Minibinder design against the Pseudoalteromonas zinc uptake regulator

The target is the zinc uptake regulator of Pseudoalteromonas, a Fur family transcriptional regulator.

Target sequence: MNKQRLTSTLNKAKQVCLEHGRKFTVQRKQILQILLTTDVPLSAYELASCYKLRTSSSVSVMSVYRILSFLESVNLVRRLNSANKYIAYGTDSEVFKREISLFLICRHCQKVETLAVSQSDVAKLFPHFADVGFTSQTKQFEMMGVCSECQAKLA

Starting binder sequence: MLEEMLAEARKLGVKDIPVFLALAKMHLKETGGEKPTAQEYQNIADEAEDMGPETYKNDPALQKFMQ

Folding the sequences together gives this model.
């Protein structure tokens, strides 16, 4: 992510916090910035370590979890349930308020691509849910695979 | 260390001192007891200011440090 896109994304995050009556604190900004500038998902423990390296200040892991819980509640980050690690949405986080997130996780490099999937797309993929009276409320799909970069290296 | 934390709370103008103290104690426990820096105290004060009653009522780990 380039510097201009990072600045724009952080300004947007500040605005989102203001809309919820909440501060975009230094710690919230720093945690979000680490996630936005790191290519792979990070755990709360890894974030606390990165925070120390980048800021020379310590942050408790419990504070990191509270920060992540807040950032997730305002749809700026998402937890990958399969790894208990977190990613940040880029500049288009508003799209994922209504749409389902499809996370494509590379098993070799751990990089994640994020796509938006509509409810109608889910209905097309799983037409038989209605046959058993099931209504899906999933917010995300997590798929393991191999990204184009790693496919090239393995070939 | 409590006296230092109380002095910092007063210096920083913290409104909810019990929440600030609980956050500071939690920080010390997780960082191995090292004295928080001035910036770390400011971060803790910011967190305490941003917490509403519903946030800390629903945080059992934080409530254990509130006495």
């Amino acid at each position: 992510m380039n510097k201009q896109r990072l600045t724009s994304t952080l300004n947007k995050a500040k605005q989102v916090c203001l809309e919820h009556g909440r501060k975009f604190t230094v710690q919230r900004k720093q945690i979000l910035q680490i996630l936005l500038t790191t290519d792979v998902p990070l755990s709360a423990y890894e974030l606390a370590s990165c925070y120390k390296l980048r800021t020379s200040s310590s942050v408790s892991v419990m504070s990191v979890y509270r920060i992540l819980s807040f950032l997730e509640s305002v749809n700026l980050v998402r937890r990958l349930n399969s790894a208990n690690k977190y990613i940040a949405y880029g500049t288009d986080s508003e799209v994922f308020k209504r749409e389902i997130s499809l996370f494509l996780i590379c098993r070799h490099c751990q990089k994640v691509e994020t796509l938006a999937v509509s409810q109608s797309d889910v209905a097309k993929l799983f037409p038989h849910f209605a046959d058993v009276g099931f209504t899906s409320q999933t917010k995300q799909f997590e798929m393991m695979g191999v990204c184009s970069e790693c496919q090239a290296k393995l070939a | 260390m409590l006296e230092e934390m109380l002095a910092e709370a007063r210096k920083l103008g913290v409104k909810d001192i019990p929440v600030f103290l609980a956050l500071a104690k939690m920080h010390l426990k997780e960082t191995g007891g090292e004295k928080p820096t001035a910036q770390e105290y400011q971060n803790i004060a910011d967190e305490a200011e941003d917490m509403g009653p519903e946030t800390y009522k629903n945080d059992p780990a934080l409530q254990k440090f509130m006495q």

All structures and binding outcomes described here are computed predictions, not measurements.

Round 1. Carrying P18N and H27Q, the binder is predicted to bind better than the starting design. Both substitutions lie in helix 2. Position 18 makes no lasting target contact with either side chain, while Gln27 rests against target Ser58 as the histidine did. Binder Ala61 also comes to lean on target Met62. These small changes do not show which substitution helps. The pair becomes the baseline.

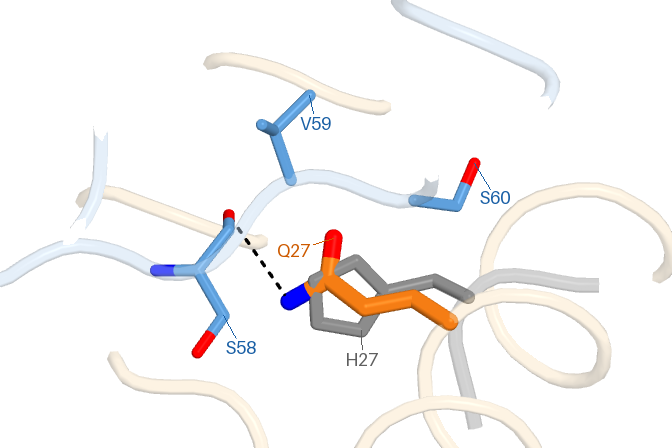
H27Q beside target Ser58, Val59 and Ser60, with the old side chain in gray, the new one in orange and the target's residues in blue. Only one of the repeated predictions is pictured each time, with dashes for its possible hydrogen bonds; the discussion ignores those that don't recur across predictions.

Round 2. The predicted outcome of M26E and T55E is a large gain in binding. In helix 2, Glu26 keeps the methionine's contact with target Met62 and adds a salt bridge to target Arg66. In helix 4, Glu55 pairs with target Arg22, where the threonine had no regular partner. Binder Glu30 gains a hydrogen bond to the Met62 backbone, while binder Ala61 loses touch with that residue. Matching acids to arginines probably explains the gain, though the individual shares are unknown. Both substitutions join the baseline.

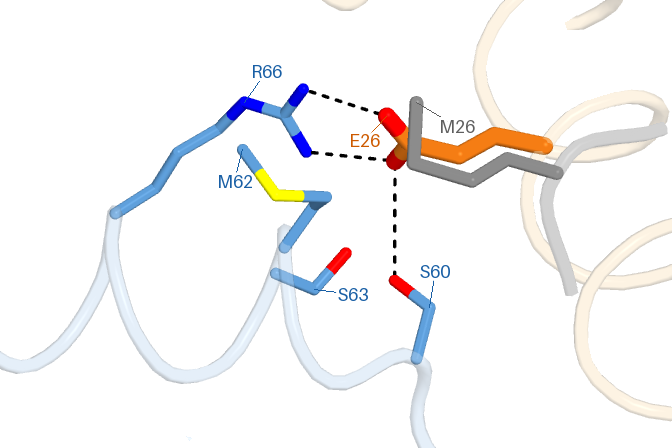
M26E with target Ser60, Met62, Ser63 and Arg66.

Round 3. The computed effect of E26H, E40Y and L62E is much weaker target engagement than the baseline's. No reliable binding arrangement emerges, so only the old contacts offer clues. Binder Glu26 paired with target Arg66, binder Leu62 in helix 5 lay against the same arginine, and binder Glu40 in helix 3 sat along target Ser57 and Ser58, hydrogen bonding to the latter's backbone. Disturbing any of these could be responsible. The baseline stays.

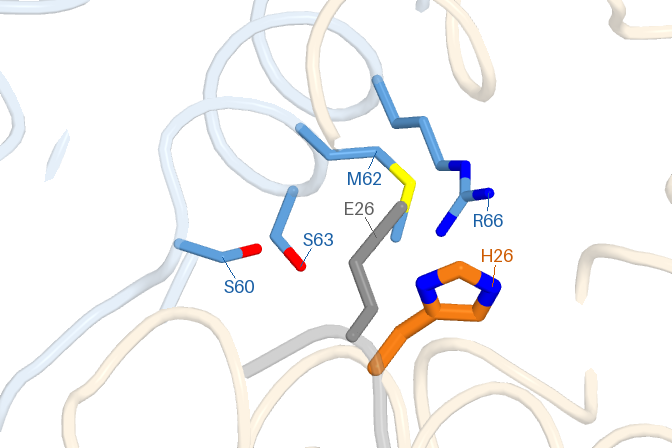
E26H near target Ser60, Met62, Ser63 and Arg66.

Round 4. For E34D and N43T, the prediction is that binding is down. In a binder loop, Glu34 grazed target Lys52, and the shorter aspartate holds no contact. In helix 3, Thr43 meets target Gln27 just as the asparagine did. The contacts change too little to explain the loss, and neither substitution is kept.

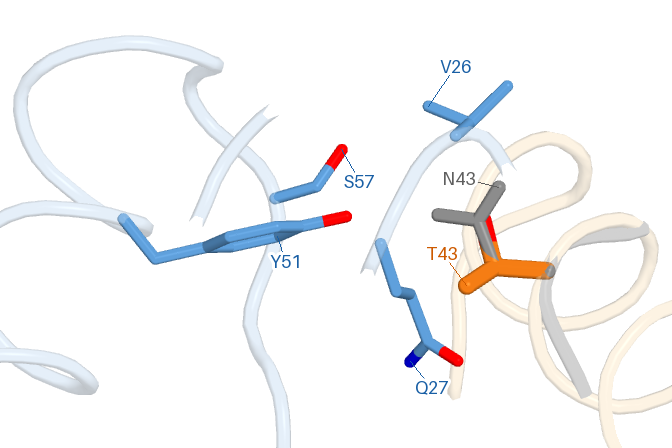
N43T among target Val26, Gln27, Tyr51 and Ser57.

Round 5. With E47M and E55H installed, the design is expected to be a far inferior binder. It cannot be placed on the target with confidence. Binder Glu47, in helix 3, hydrogen bonded to target Ser63, and binder Glu55 paired with target Arg22. Methionine is a poor hydrogen bond partner and histidine has no negative charge, so the loss of these polar anchors is a plausible cause. Both glutamates stay.

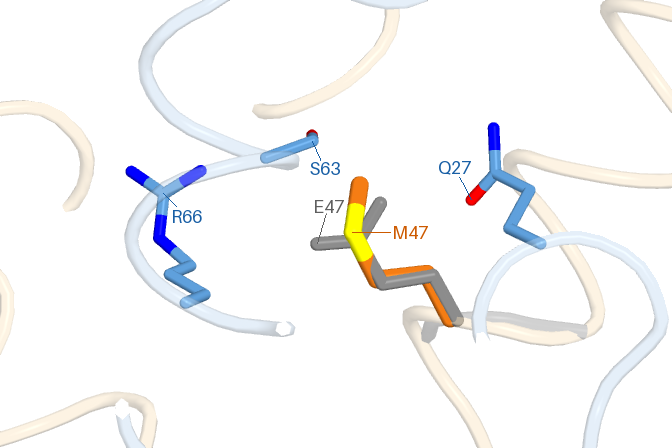
E47M with target Gln27, Ser63 and Arg66, the variant overlaid on the earlier design's pose.

Round 6. Carrying E26I, D50K and M51E, the binder is predicted to bind far worse than the baseline. The modelled complex is too uncertain to read. Isoleucine cannot keep Glu26's salt bridge to target Arg66. Binder Asp50, in helix 3, paired with target Arg22 and Arg28 and hydrogen bonded to the backbone of target Lys23, so a lysine here would probably be repelled. The binder's loop residue Met51 only brushed Arg66. All three substitutions are dropped.

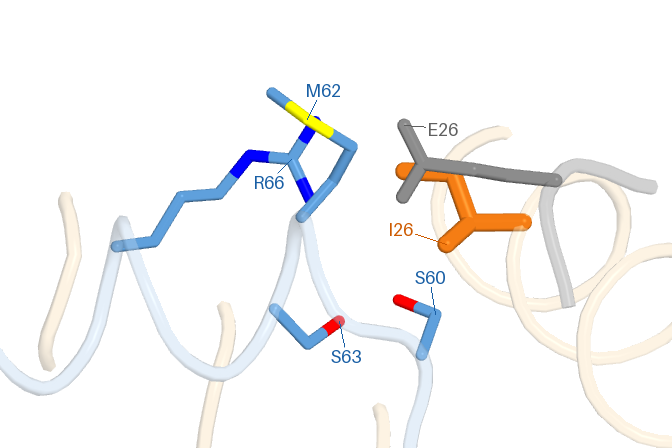
E26I with target Ser60, Met62, Ser63 and Arg66, the variant overlaid on the earlier design's pose.

Round 7. The predicted outcome of E26Q and E55D is no real change in binding. Binder Gln26 still lies against target Met62 and hydrogen bonds to target Arg66 in place of the salt bridge. Binder Asp55 still pairs with target Arg22. Binder Glu30 adds a hydrogen bond to target Ser60, and binder Asp50 fits closer against Arg22. A neutral hydrogen bond acceptor of glutamate's shape thus seems adequate at position 26. The baseline is unchanged.

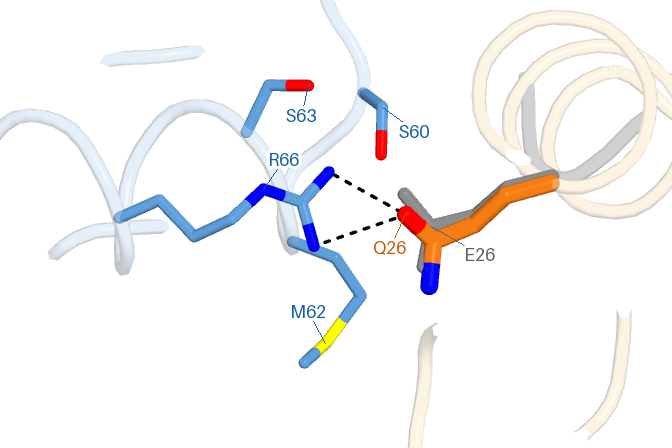
E26Q beside target Ser60, Met62, Ser63 and Arg66.

Round 8. The computed effect of E40P and E47S is sharply reduced target engagement. No dependable pose is found. Proline removes the side chain that hydrogen bonded to the backbone of target Ser58 and may distort the binder's helix 3. Serine at 47 is polar, but probably too short to reach target Ser63 as the glutamate did. Neither is carried forward.

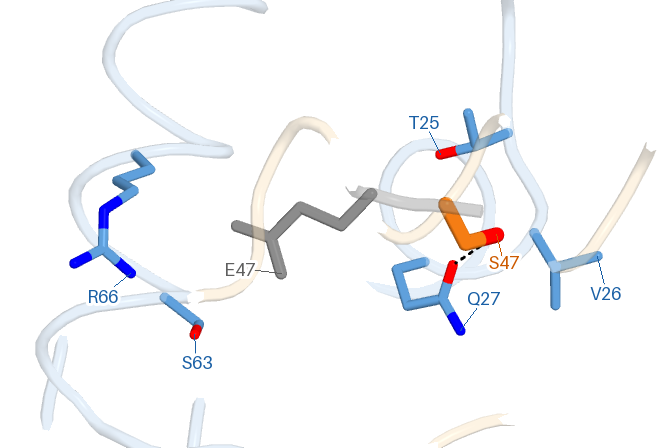
E47S with target Thr25, Val26, Gln27, Ser63 and Arg66.

Round 9. For E26F and M51F, predicted binding is steeply down. The binder adopts a different pose, in which Phe26 keeps no hold on the target and the contacts with target Met62 and Arg66 that Glu26 made are gone. Binder Phe51 only skims target Gln27, Ser63 and Arg66. The added hydrophobic surface apparently cannot replace the polar pairing. The baseline stands.

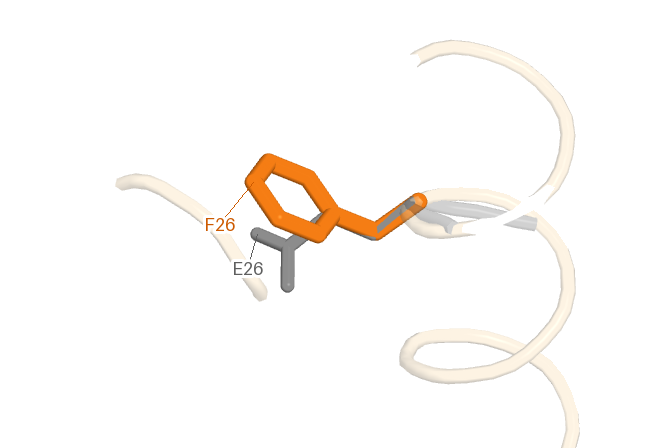
E26F with the old binder overlaid on the new pose and no target residue near enough to draw.

Round 10. With E30V, Q39N and E47R installed, the design is expected to be a much poorer binder. Its position on the target is unresolved. Binder Glu30, in helix 2, lay against target Ser60 and Val61 and hydrogen bonded to the backbone of Val61 and Met62, which a valine side chain cannot do. Binder Arg47 would replace the partner of target Ser63 with a positive charge near target Arg66. Binder Gln39, in helix 3, merely grazed target Ser57. The set is discarded.

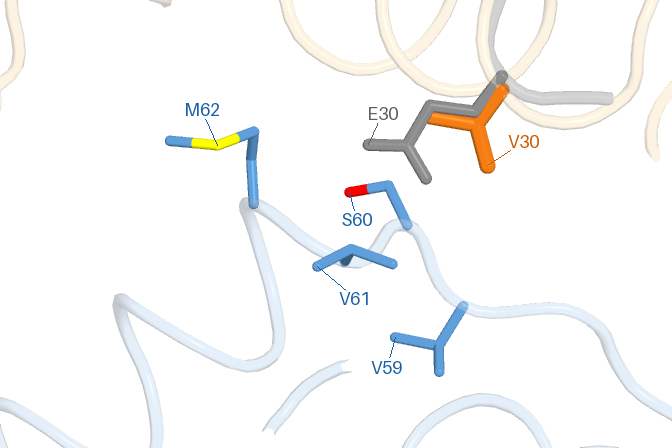
E30V with target Val59, Ser60, Val61 and Met62, the variant overlaid on the earlier design's pose.

Round 11. Carrying E26Y and Q27Y, the binder is predicted to bind far worse than the baseline. No convincing complex forms. Binder Glu26 engaged target Met62 and Arg66, while binder Gln27 lightly touched the target loop from Ser58 to Ser60. Adjacent tyrosines may crowd this surface, besides giving up the salt bridge. Neither is retained.

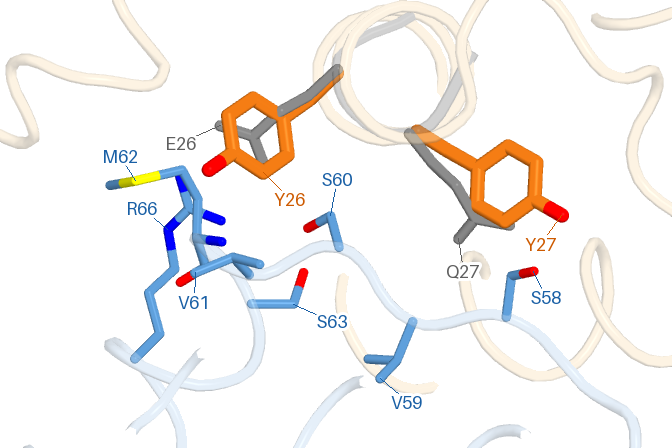
E26Y and Q27Y with target Ser58 through Ser63 and Arg66, the variant overlaid on the earlier design's pose.

Round 12. The predicted outcome of E26I and E55P is a loss of binding. The binder docks differently, and neither new residue stays in contact with the target. The salt bridges to target Arg66 and Arg22 from these positions are gone, which supports the idea that they help set the pose. Proline may also disturb the binder's helix 4. The baseline keeps both glutamates.

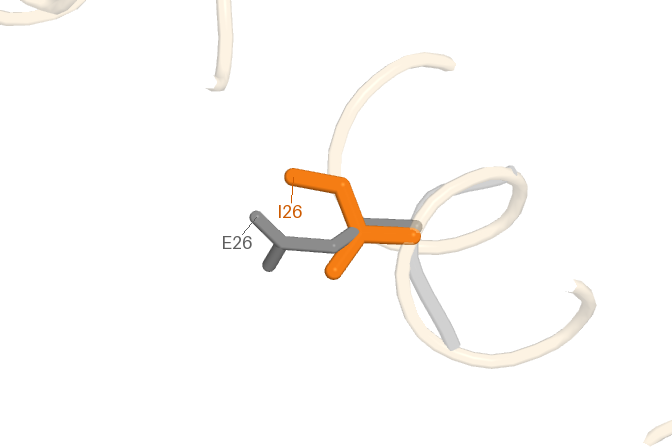
E26I with the old binder overlaid on the new pose and no target residue within drawing range.

Round 13. The computed effect of E30Y and D50W is target engagement comparable to the baseline's. Binder Tyr30 gives up the backbone hydrogen bonds but lies along target Val59, Ser60 and Val61. Binder Trp50 trades the aspartate's salt bridges and hydrogen bond for contact with target Arg28. Binder Gln27 gains a hydrogen bond to the backbone of target Ser58. Broad aromatic contact may offset the lost polar bonds, so neither acid looks indispensable. The pair is not adopted.

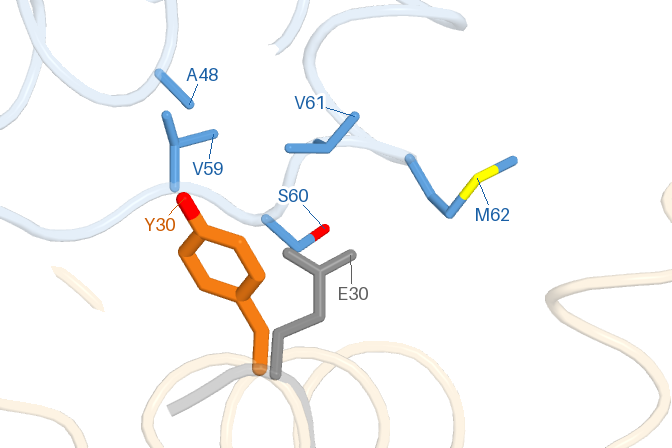
E30Y with target Ala48, Val59, Ser60, Val61 and Met62.

Round 14. For L23D and Q27G, the prediction has binding far down. The binder finds no well-defined placement. Both helix 2 residues touched the target only lightly, Leu23 at Ser63 and Arg66, and Gln27 at Ser58 to Ser60, so the contacts do not explain a loss this large. Aspartate and glycine both favor helices less and may weaken the binder's fold. The baseline stays.

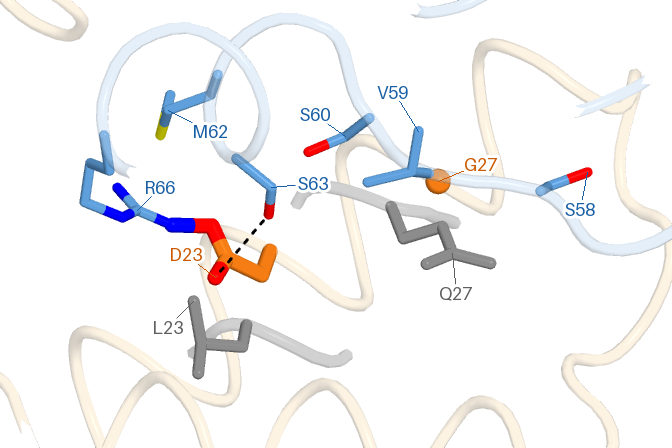
L23D and Q27G with target Ser58, Val59, Ser60, Met62, Ser63 and Arg66.

Round 15. With E30S, E47Y and D59Y installed, the design is expected to be a far weaker binder. No trustworthy pose results. Binder Glu30 bonded to the backbone of target Val61 and Met62, binder Glu47 to target Ser63, and the binder's loop residue Asp59 to target Arg66. Removing so much negative charge opposite one target helix is a likely cause, though no substitution can be singled out. None is kept.

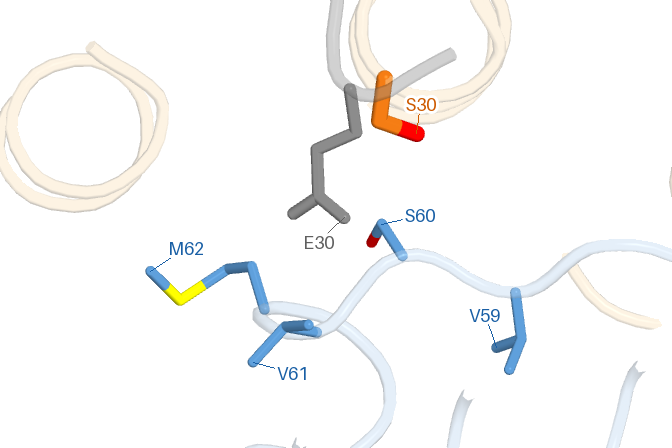
E30S near target Val59, Ser60, Val61 and Met62.

Round 16. Carrying E40G, D50L and D59F, the binder is predicted to bind worse than the baseline. Binder Gly40 loses the hydrogen bond to target Ser58 and only grazes target Ser57. Binder Leu50 rests against target Lys23, Thr25 and Arg28, and binder Phe59 against target Arg66, both without salt bridges. Binder Glu55 also lets go of target Arg22. Binder Gln27 gains contacts with target Ser58 and Ser60, and binder Glu34 pairs with target Lys52, apparently without compensating. The baseline holds.

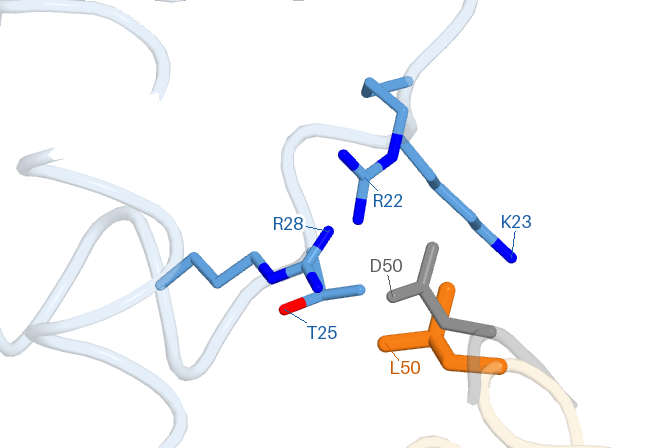
D50L among target Arg22, Lys23, Thr25 and Arg28.

Round 17. The predicted outcome of Q27N and E30M is essentially unchanged binding. Binder Asn27 remains at the fringe, brushing target Val59, Ser60 and Ser63. Binder Met30 lies against target Ser60 and Met62 without the glutamate's backbone hydrogen bonds, which again appear dispensable. The baseline is retained.

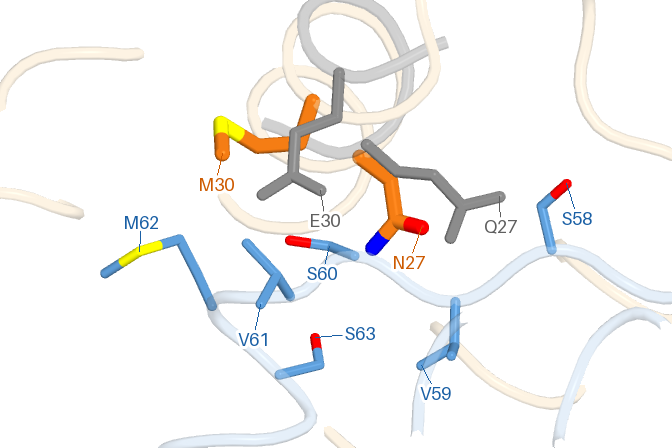
E30M and Q27N with target Ser58 through Ser63.

Round 18. The computed effect of L6K, E30D and D50E is improved target engagement over the baseline. Position 6, in helix 1, has no lasting target contact before or after. Binder Asp30 keeps only the contact with target Ser60. Binder Glu50 preserves the salt bridges to target Arg22 and Arg28 and the hydrogen bond to the backbone of target Lys23, and its longer chain also settles against Lys23 and Arg28. Binder Ala61 returns to target Met62, while binder Glu49 loses its salt bridge to Lys23. The closer fit at 50 may help, but it is not tested alone. All three substitutions enter the baseline.

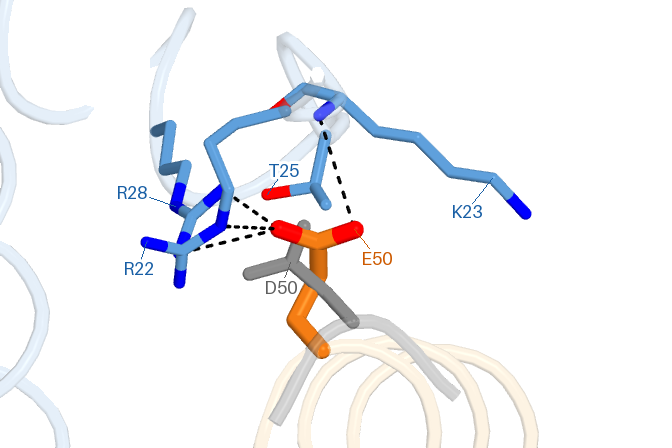
D50E among target Arg22, Lys23, Thr25 and Arg28.

Round 19. For E26W, D30N and D59E, predicted binding is sharply down. The complex is not modelled with any certainty. Tryptophan replaces binder Glu26, the partner of target Met62 and Arg66, with a bulky ring. Asparagine neutralizes binder Asp30 beside target Ser60, and glutamate lengthens binder Asp59, which paired with Arg66. Earlier results at position 26 make the tryptophan the main suspect, without proving it. The set is dropped.

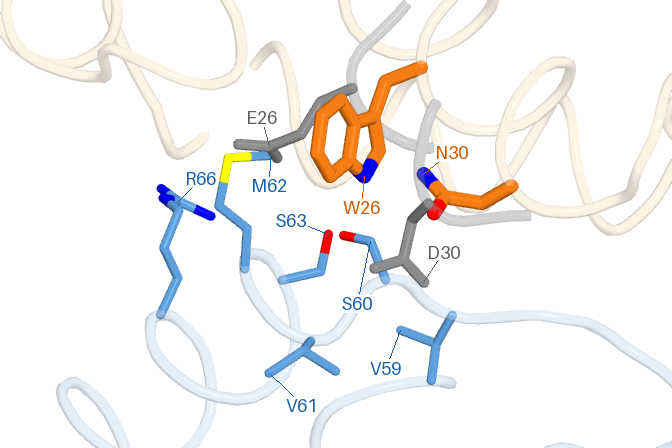
E26W and D30N with target Val59 through Ser63 and Arg66.

The best design overall is that of round 18, carrying L6K, P18N, M26E, H27Q, E30D, D50E and T55E. It is predicted to bind far better than the starting design, with a confidently modelled interface.

Final binder sequence: MLEEMKAEARKLGVKDINVFLALAKEQLKDTGGEKPTAQEYQNIADEAEEMGPEEYKNDPALQKFMQ

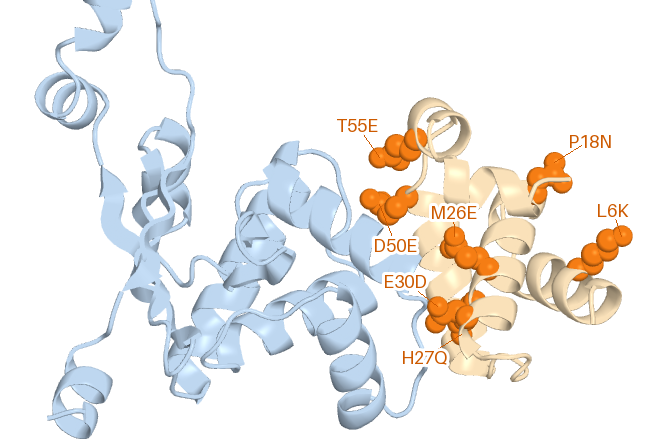
The whole final complex, with the target in pale blue, the binder in pale orange and side chains that differ from the start as orange spheres.

The predictions favor a binder that offers acidic side chains to the target's arginines. Around target Arg66, they favor binder Glu26, Glu47 and Asp59, with Glu26 also resting on target Met62 and Glu47 hydrogen bonding to target Ser63. Glutamine appears workable at 26. Facing target Arg22 and Arg28, they favor glutamate at binder position 50, although tryptophan is tolerated in one combination, and either acid at 55.

Along the target's Ser57 to Ser60 loop, the predictions support keeping binder Glu40 for its backbone hydrogen bond, with glutamine or asparagine at 27. Binder position 30 is more permissive: aspartate, glutamate, methionine and tyrosine all occur in designs that hold up, whereas valine, serine and asparagine occur only in combinations predicted to bind poorly. Binder Asn43 against target Gln27 and binder Ala61 against target Met62 complete the interface.

The predictions disfavor aromatic or branched hydrophobic residues at binder position 26, any tested replacement of Glu40, Glu47 or Asp59, positive charge facing the arginines, and proline or glycine in the contacting helices. Every round combines substitutions, so these preferences are inferred from patterns across designs.